# Designing a minibinder for a bacterial SRPBCC family protein

Target, an SRPBCC family protein: MRIRRRVSIEAAPETVWDVITDLRRASEWAPGFDDYPFISPDWPQQGSKATWRYHAGPLSFDFDLTITESLRGEALQITNRSLFGQGLEVYSFTNSGGITTVWYDGSDQPNEARLIEMMDRTMAGLKTYCERRAKEGSA

Starting binder: NILSGMTKEEIEELYEKVKKELRRQIERMGKLINKLGASSEVRSEFASAVFNVIDAVTEIFEEALAEK

Here is the predicted structure of the unmutated complex.
């Protein structure tokens, strides 16, 4: 399944990129991103790896993540691999007038309603969290 | 239903066994689908079926446990 989403955020693109890649704090803004049994020490550098454990009620499924492109504030590409196959997640960032637009393009993603709903909540949470951080940093 | 005649402890024990068997079968099928080089459409249908089955089993057991 292909998933495309867009969100506009009143924050610097580097701030938004840093929030997306800080997996240890992801649960503060992204529901369901609270279990990472592995994050390599070089995350989020290109080639670095992490494992996300998704909990579907009483069962769990591991998604193995590899960063394939890492340009702070500009681009982030991640492959994910699981029992459901391999997918590609592409984040791109444009900034105009202090507003960063984040473009998410996910190909070959699992067609699972809860994962899709989590993505929508995640994009909304990203906006709120980044805008709060930007205001606190300038106040 | 059949779970209503069981104690809470019996239902919990059965639930653990069912969860273990579900994980085993899901892993077996996922590995087979990967080995066969299945299309992204087939993989999406597999994912949908897996999560639908998990939801159905969870509802059955959680409802039964709530009645105890």
């Amino acid at each position: 399944m292909r998933i495309r989403r867009r969100v506009s955020i009143e924050a610097a693109p580097e701030t938004v990129w840093d929030v997306i890649t800080d997996l240890r704090r992801a649960s503060e803004w992204a529901p369901g991103f609270d279990d990472y049994p592995f994050i390599s020490p070089d995350w989020p550098q290109q080639g670095s790896k992490a494992t996300w454990r998704y909990h579907a009620g009483p069962l769990s499924f591991d998604f193995d993540l590899t960063i394939t492109e890492s340009l702070r504030g500009e681009a982030l590409q991640i492959t994910n691999r699981s029992l459901f196959g391999q997918g590609l997640e592409v984040y791109s960032f444009t900034n105009s007038g202090g507003i960063t637009t984040v473009w998410y393009d996910g190909s070959d993603q699992p067609n699972e309603a809860r994962l899709i709903e989590m993505m929508d909540r995640t994009m909304a949470g990203l906006k709120t969290y980044c805008e709060r951080r930007a205001k606190e940093g300038s106040a | 239903n059949i779970l209503s005649g069981m104690t809470k402890e019996e239902i919990e024990e059965l639930y653990e066994k069912v969860k273990k068997e579900l994980r085993r079968q899901i892993e077996r099928m996922g590995k087979l689908i990967n080995k066969l080089g299945a299309s992204s459409e087939v993989r999406s249908e597999f994912a949908s079926a897996v999560f639908n089955v998990i939801d159905a089993v969870t509802e059955i057991f959680e409802e039964a446990l709530a009645e105890k």

All structures and binding effects here are model predictions, and experiments might show something different.

## Around the target's Leu83–Phe84 loop and Pro58

The first design puts asparagine in place of the binder's Ala47, which is predicted to be very harmful. In the starting binder, our baseline, this helix 2 alanine rests against the target's Phe84. With asparagine, the model finds no reliable binding arrangement. A larger, polar group probably fits poorly so close to the aromatic ring.

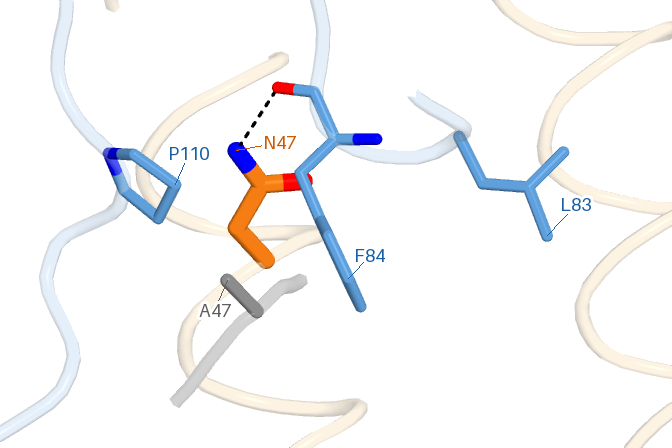
Asparagine in place of Ala47 near Leu83, Phe84 and Pro110, with the old side chain gray, the new one orange and target residues blue. Here and below, any dashes link polar atoms that lie close in one sampled model; the text goes by what most predictions agree on, which may be fewer bonds.

Valine in place of Gly30, on the binder's helix 1, is predicted to be harmful. Glycine only grazes the target's Leu83, whereas valine packs against it. However, the binder's Ile26 loses the target's Phe61, and its Arg43 loses Phe84 and Gly85, although its Lys19 gains Leu59. The added bulk may shift the binder out of its seat.

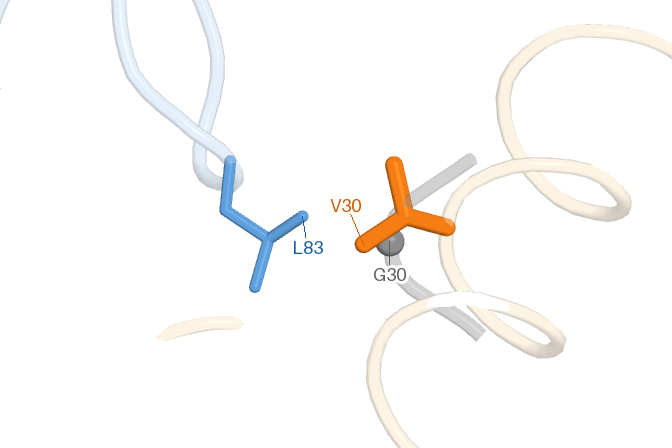
Valine in place of Gly30, beside the target's Leu83.

Next comes isoleucine in place of the binder's Thr58, also predicted to be harmful. This helix 2 position goes from brushing the target's Pro58 to packing against it. That looks like a sensible hydrophobic pairing, and the contacts don't explain the setback.

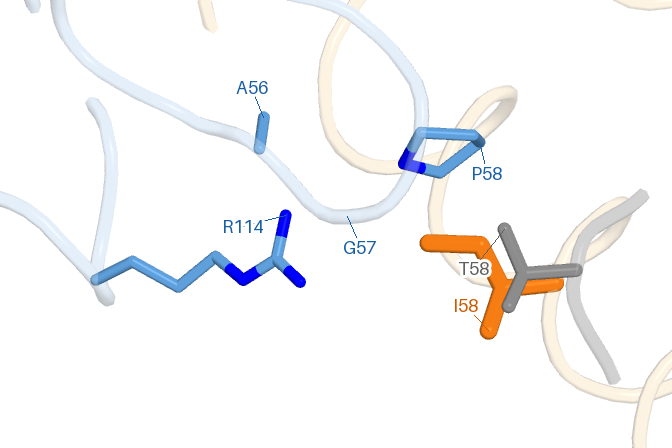
Isoleucine in place of Thr58, with the target's Ala56, Gly57, Pro58 and Arg114.

With tryptophan in place of the binder's Gly30, the prediction is very harmful. Where glycine lightly touches the target's Leu83, the large ring leaves no dependable model of the complex. Together with the valine result, this suggests there is little room here. The starting binder remains the baseline.

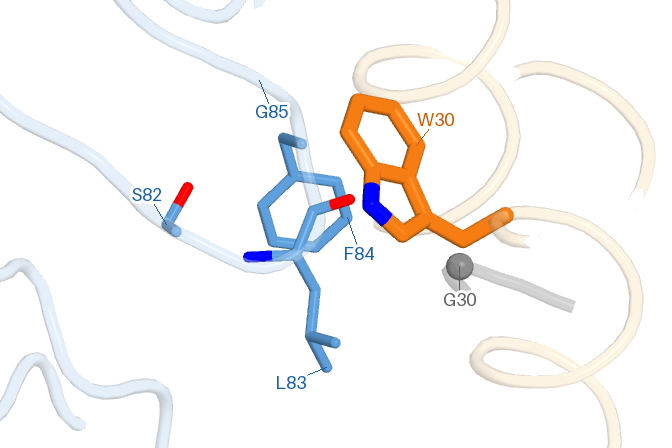
Tryptophan in place of Gly30, by target residues Ser82 through Gly85.

Asparagine in place of Arg43 and valine in place of Ala56, both on the binder's helix 2, are together predicted to be helpful. Arginine lies against the target's Phe84 and Gly85, while the shorter, neutral asparagine keeps only Phe84. Binder position 56 makes no consistent target contact either way. The contacts offer no clear explanation, and neither change can be credited alone. Both enter the baseline.

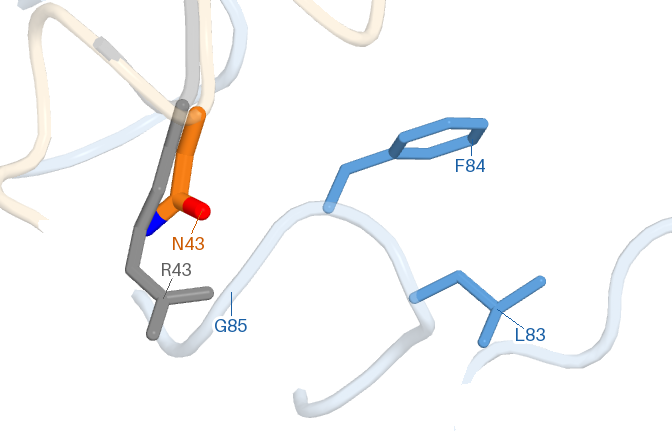
Asparagine in place of Arg43, with the target's Leu83, Phe84 and Gly85.

Alanine in place of Lys19, on the binder's helix 1, is predicted to be helpful. Both residues pack against the target's Pro58, so a methyl group seems sufficient, and alanine suits a helix well. Elsewhere, the binder's Asn52 gains a hydrogen bond to the target's Arg114, while its Asn34 loses one to the backbone of Ser82. Ala19 is carried forward.

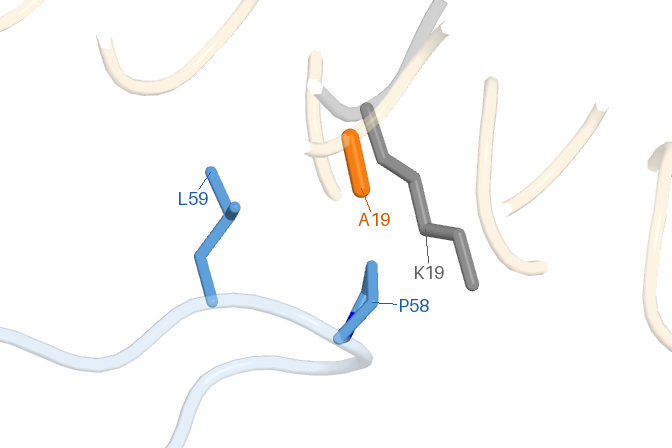
Alanine in place of Lys19, next to the target's Pro58 and Leu59.

## The target's Phe61, Phe84 and neighboring loops

Putting tyrosine in place of the binder's Val50 is predicted to be very harmful. Valine, on helix 2, nestles against the target's Phe61 and Phe84, but tyrosine holds no stable target contact. Helix 1 picks up packing on the target's Leu59, Leu83 and Phe84, while helix 2 loses Ala47's contact with Glu112 and Asn52's bond to Arg114. The ring is probably too large for this spot and displaces the binder.

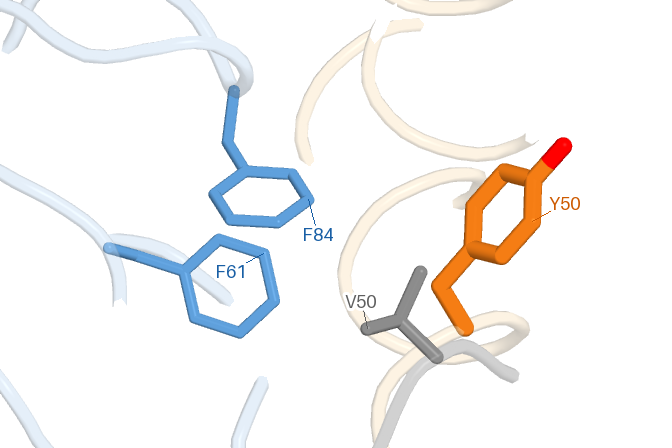
Tyrosine in place of Val50, with the target's Phe61 and Phe84.

Asparagine in place of the binder's Ser48 is predicted to be harmless, with no real gain. The helix 2 serine hardly reaches the target's Asn111 and Glu112. Asparagine hydrogen-bonds to the backbone of the first and packs against the second, but such a bond may merely replace one with water. The baseline keeps serine.

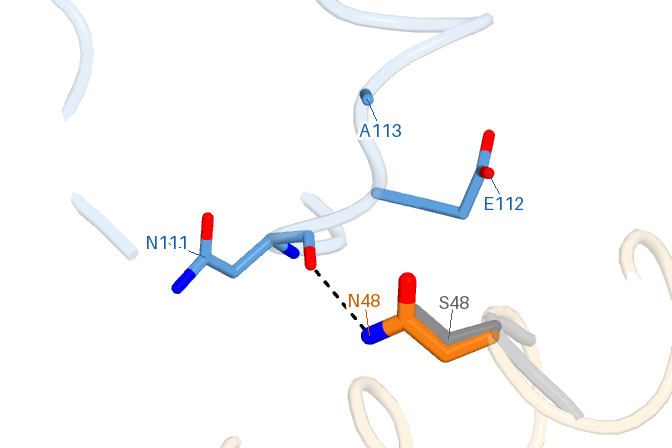
Asparagine in place of Ser48, near the target's Asn111, Glu112 and Ala113.

The prediction for valine in place of Met29, on the binder's helix 1, is neutral. Neither side chain engages the target consistently, which may explain the tolerance, although the binder's Phe51 does lose its contact with the target's Arg114. Methionine stays.

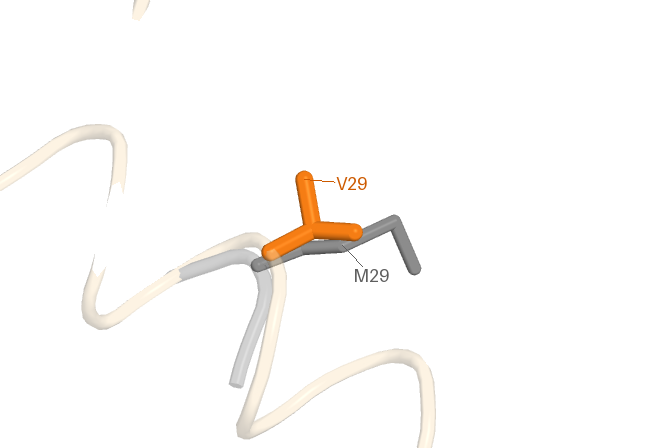
Valine in place of Met29, with no target residue close enough to draw.

Glutamine in place of the binder's Asn34 is likewise predicted to be harmless. In the baseline, this helix 1 asparagine skims the target's Ser82, Leu83 and Gly85. The longer amide forms a hydrogen bond to the Leu83 backbone, but the bond brings no clear benefit and the change is not kept.

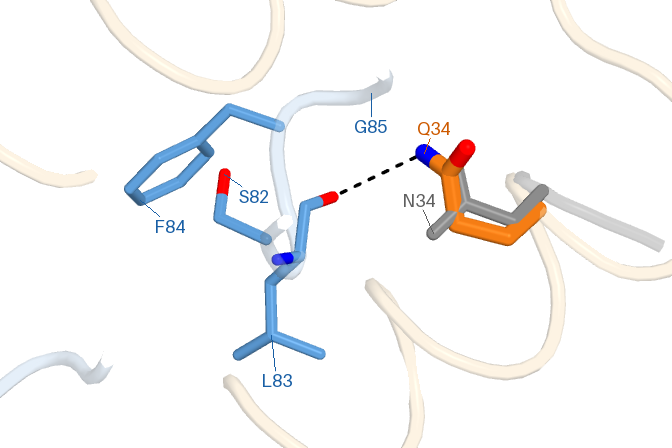
Glutamine in place of Asn34, alongside target residues Ser82 through Gly85.

## Along the binder's helix 1

This design combines proline in place of the binder's Ala19 with arginine in place of its Asn43, and it is predicted to be very harmful. Proline adds the target's Leu59 to the existing Pro58 contact, while the restored arginine only brushes Phe84, where asparagine packs. The binder's Leu22 and Arg23 gain packing, but its Ala47 loses the target's Glu112, and its Phe51 and Asn52 lose Arg114. Proline disrupts a helix's backbone hydrogen bonding, making it a plausible cause, though the effects cannot be separated.

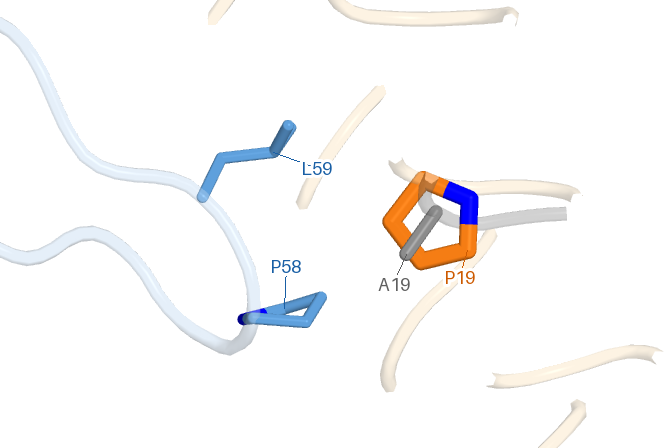
Proline in place of Ala19, with the target's Pro58 and Leu59.

Aspartate in place of the binder's Glu27 is predicted to be helpful. Both acids make only glancing contact with the target's Leu83, but the binder's Phe46 now packs against that leucine. Keeping the charge on a shorter side chain may let the surfaces settle together. Asp27 joins the baseline.

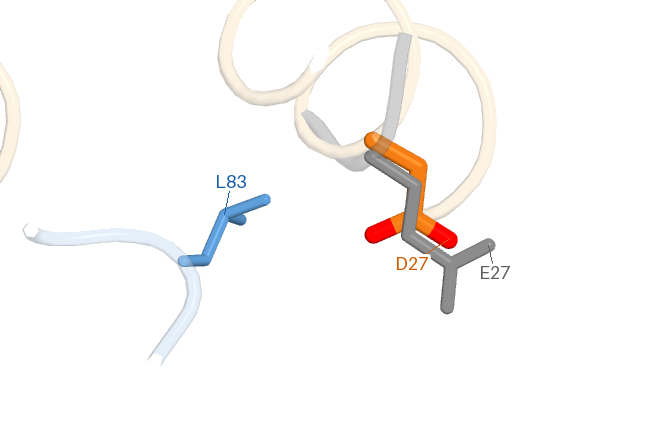
Aspartate in place of Glu27, near the target's Leu83.

Leucine in place of Ile26 and alanine in place of Val50, one on each binder helix, are jointly predicted to be very harmful. Leucine packs against the target's Phe61, which isoleucine only grazes, while alanine keeps Phe84 but gives up Phe61. The binder's Ser40 switches from the target's Met1 to Asp108, and its Ser44 and Ala47 lose packing on Asn111 and Glu112, respectively. Alanine may underfill the space that tyrosine seems to overfill, but leucine could also contribute.

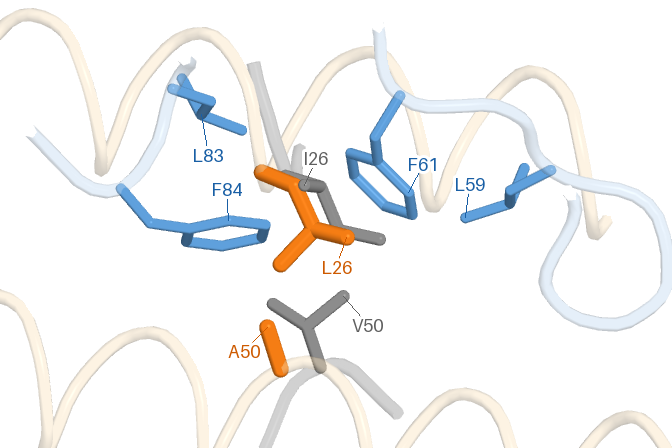
Leucine in place of Ile26 and alanine in place of Val50, with the target's Leu59, Phe61, Leu83 and Phe84.

For arginine in place of the binder's Tyr15, the prediction is harmful. Tyrosine packs against the target's Pro58, and arginine keeps no lasting contact. Aromatic rings often sit well against proline, and a flexible, charged side chain is probably a poor substitute.

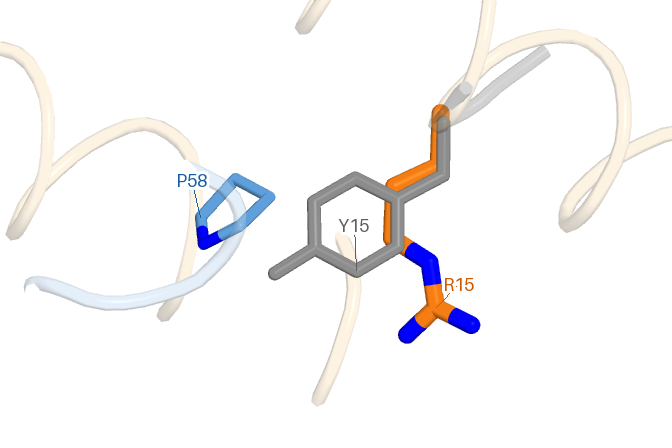
Arginine in place of Tyr15, by the target's Pro58.

Leucine in place of the binder's Ala19, paired with histidine in place of its Arg23, is predicted to be harmful. Both new residues add packing on the target's Leu59. Leucine keeps the Pro58 contact, and histidine preserves arginine's hydrogen bond to the target's Ser60 backbone. The binder's Ile26 also gains Phe61, but its Tyr15 loses Pro58 and its Asn52 loses the bond to Arg114. Those losses may outweigh the new packing, and either change could be responsible.

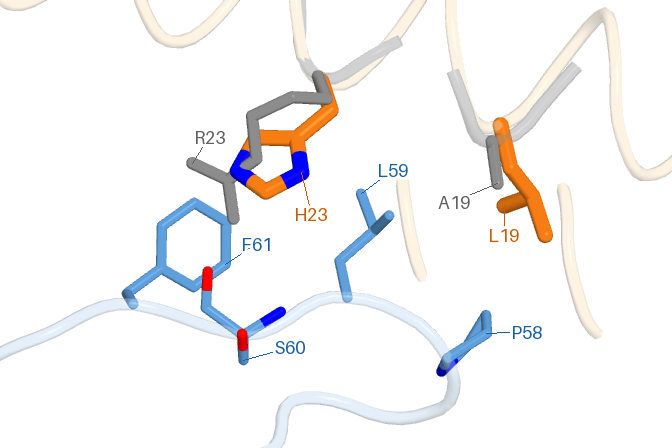
Histidine in place of Arg23 and leucine in place of Ala19, with the target's Pro58, Leu59, Ser60 and Phe61.

Glycine in place of the binder's Asp27 is predicted to be harmful. Contact with the target's Leu83 stays marginal, while the binder's Arg23 trades its bond to the Ser60 backbone for packing on Leu59. Aspartate, one helical turn away, may help position that arginine, or glycine may loosen the helix. Either way, shorter is not always better here, and the baseline keeps aspartate.

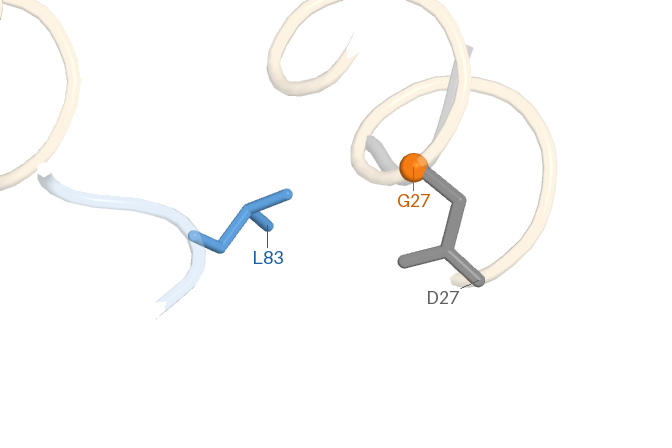
Glycine in place of Asp27, near the target's Leu83.

## What this target wants from a binder

The best design carries Ala19, Asp27, Asn43 and Val56. It is predicted to be a large improvement on the starting binder, with a confidently modelled interface.

Final binder: NILSGMTKEEIEELYEKVAKELRRQIDRMGKLINKLGASSEVNSEFASAVFNVIDVVTEIFEEALAEK

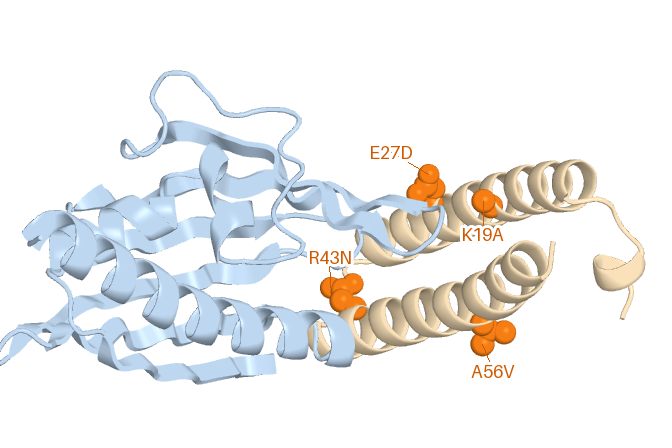
The whole final complex, with the target pale blue, the binder pale orange and side chains that differ from the start as orange spheres.

The predictions favor a closely fitted hydrophobic face on helix 2. The binder's Phe46, Ala47, Val50, Phe51 and Ile54 cover a target patch centered on Phe61 and Phe84, with Phe51 reaching from Tyr54 and Ala56 across to Glu112 and Arg114. Position 47 appears to need a small side chain, and position 50 a medium, nonpolar one. On helix 1, the predictions favor aromatic Tyr15 and small Ala19 against the target's Pro58, a short acid at 27 and glycine at 30.

Polar contacts border this patch. The binder's Asn52 hydrogen-bonds to the target's Arg114, and its Asp55 forms a salt bridge with the same residue. The binder's Arg23, Asn34, Ser40 and Ser44 bond to the target backbone at Ser60, Leu83, Met1 and Asn111, respectively. Several of these residues, like Phe46, Phe51 and Ile54, are never varied, so their importance is inferred from contacts alone.

The predictions argue against added bulk at binder positions 30, 47 and 50, arginine at 15, glycine at 27, isoleucine at 58 and, less certainly, proline at 19. An extra contact is not enough on its own, and the predictions tend to favor changes that preserve the existing fit.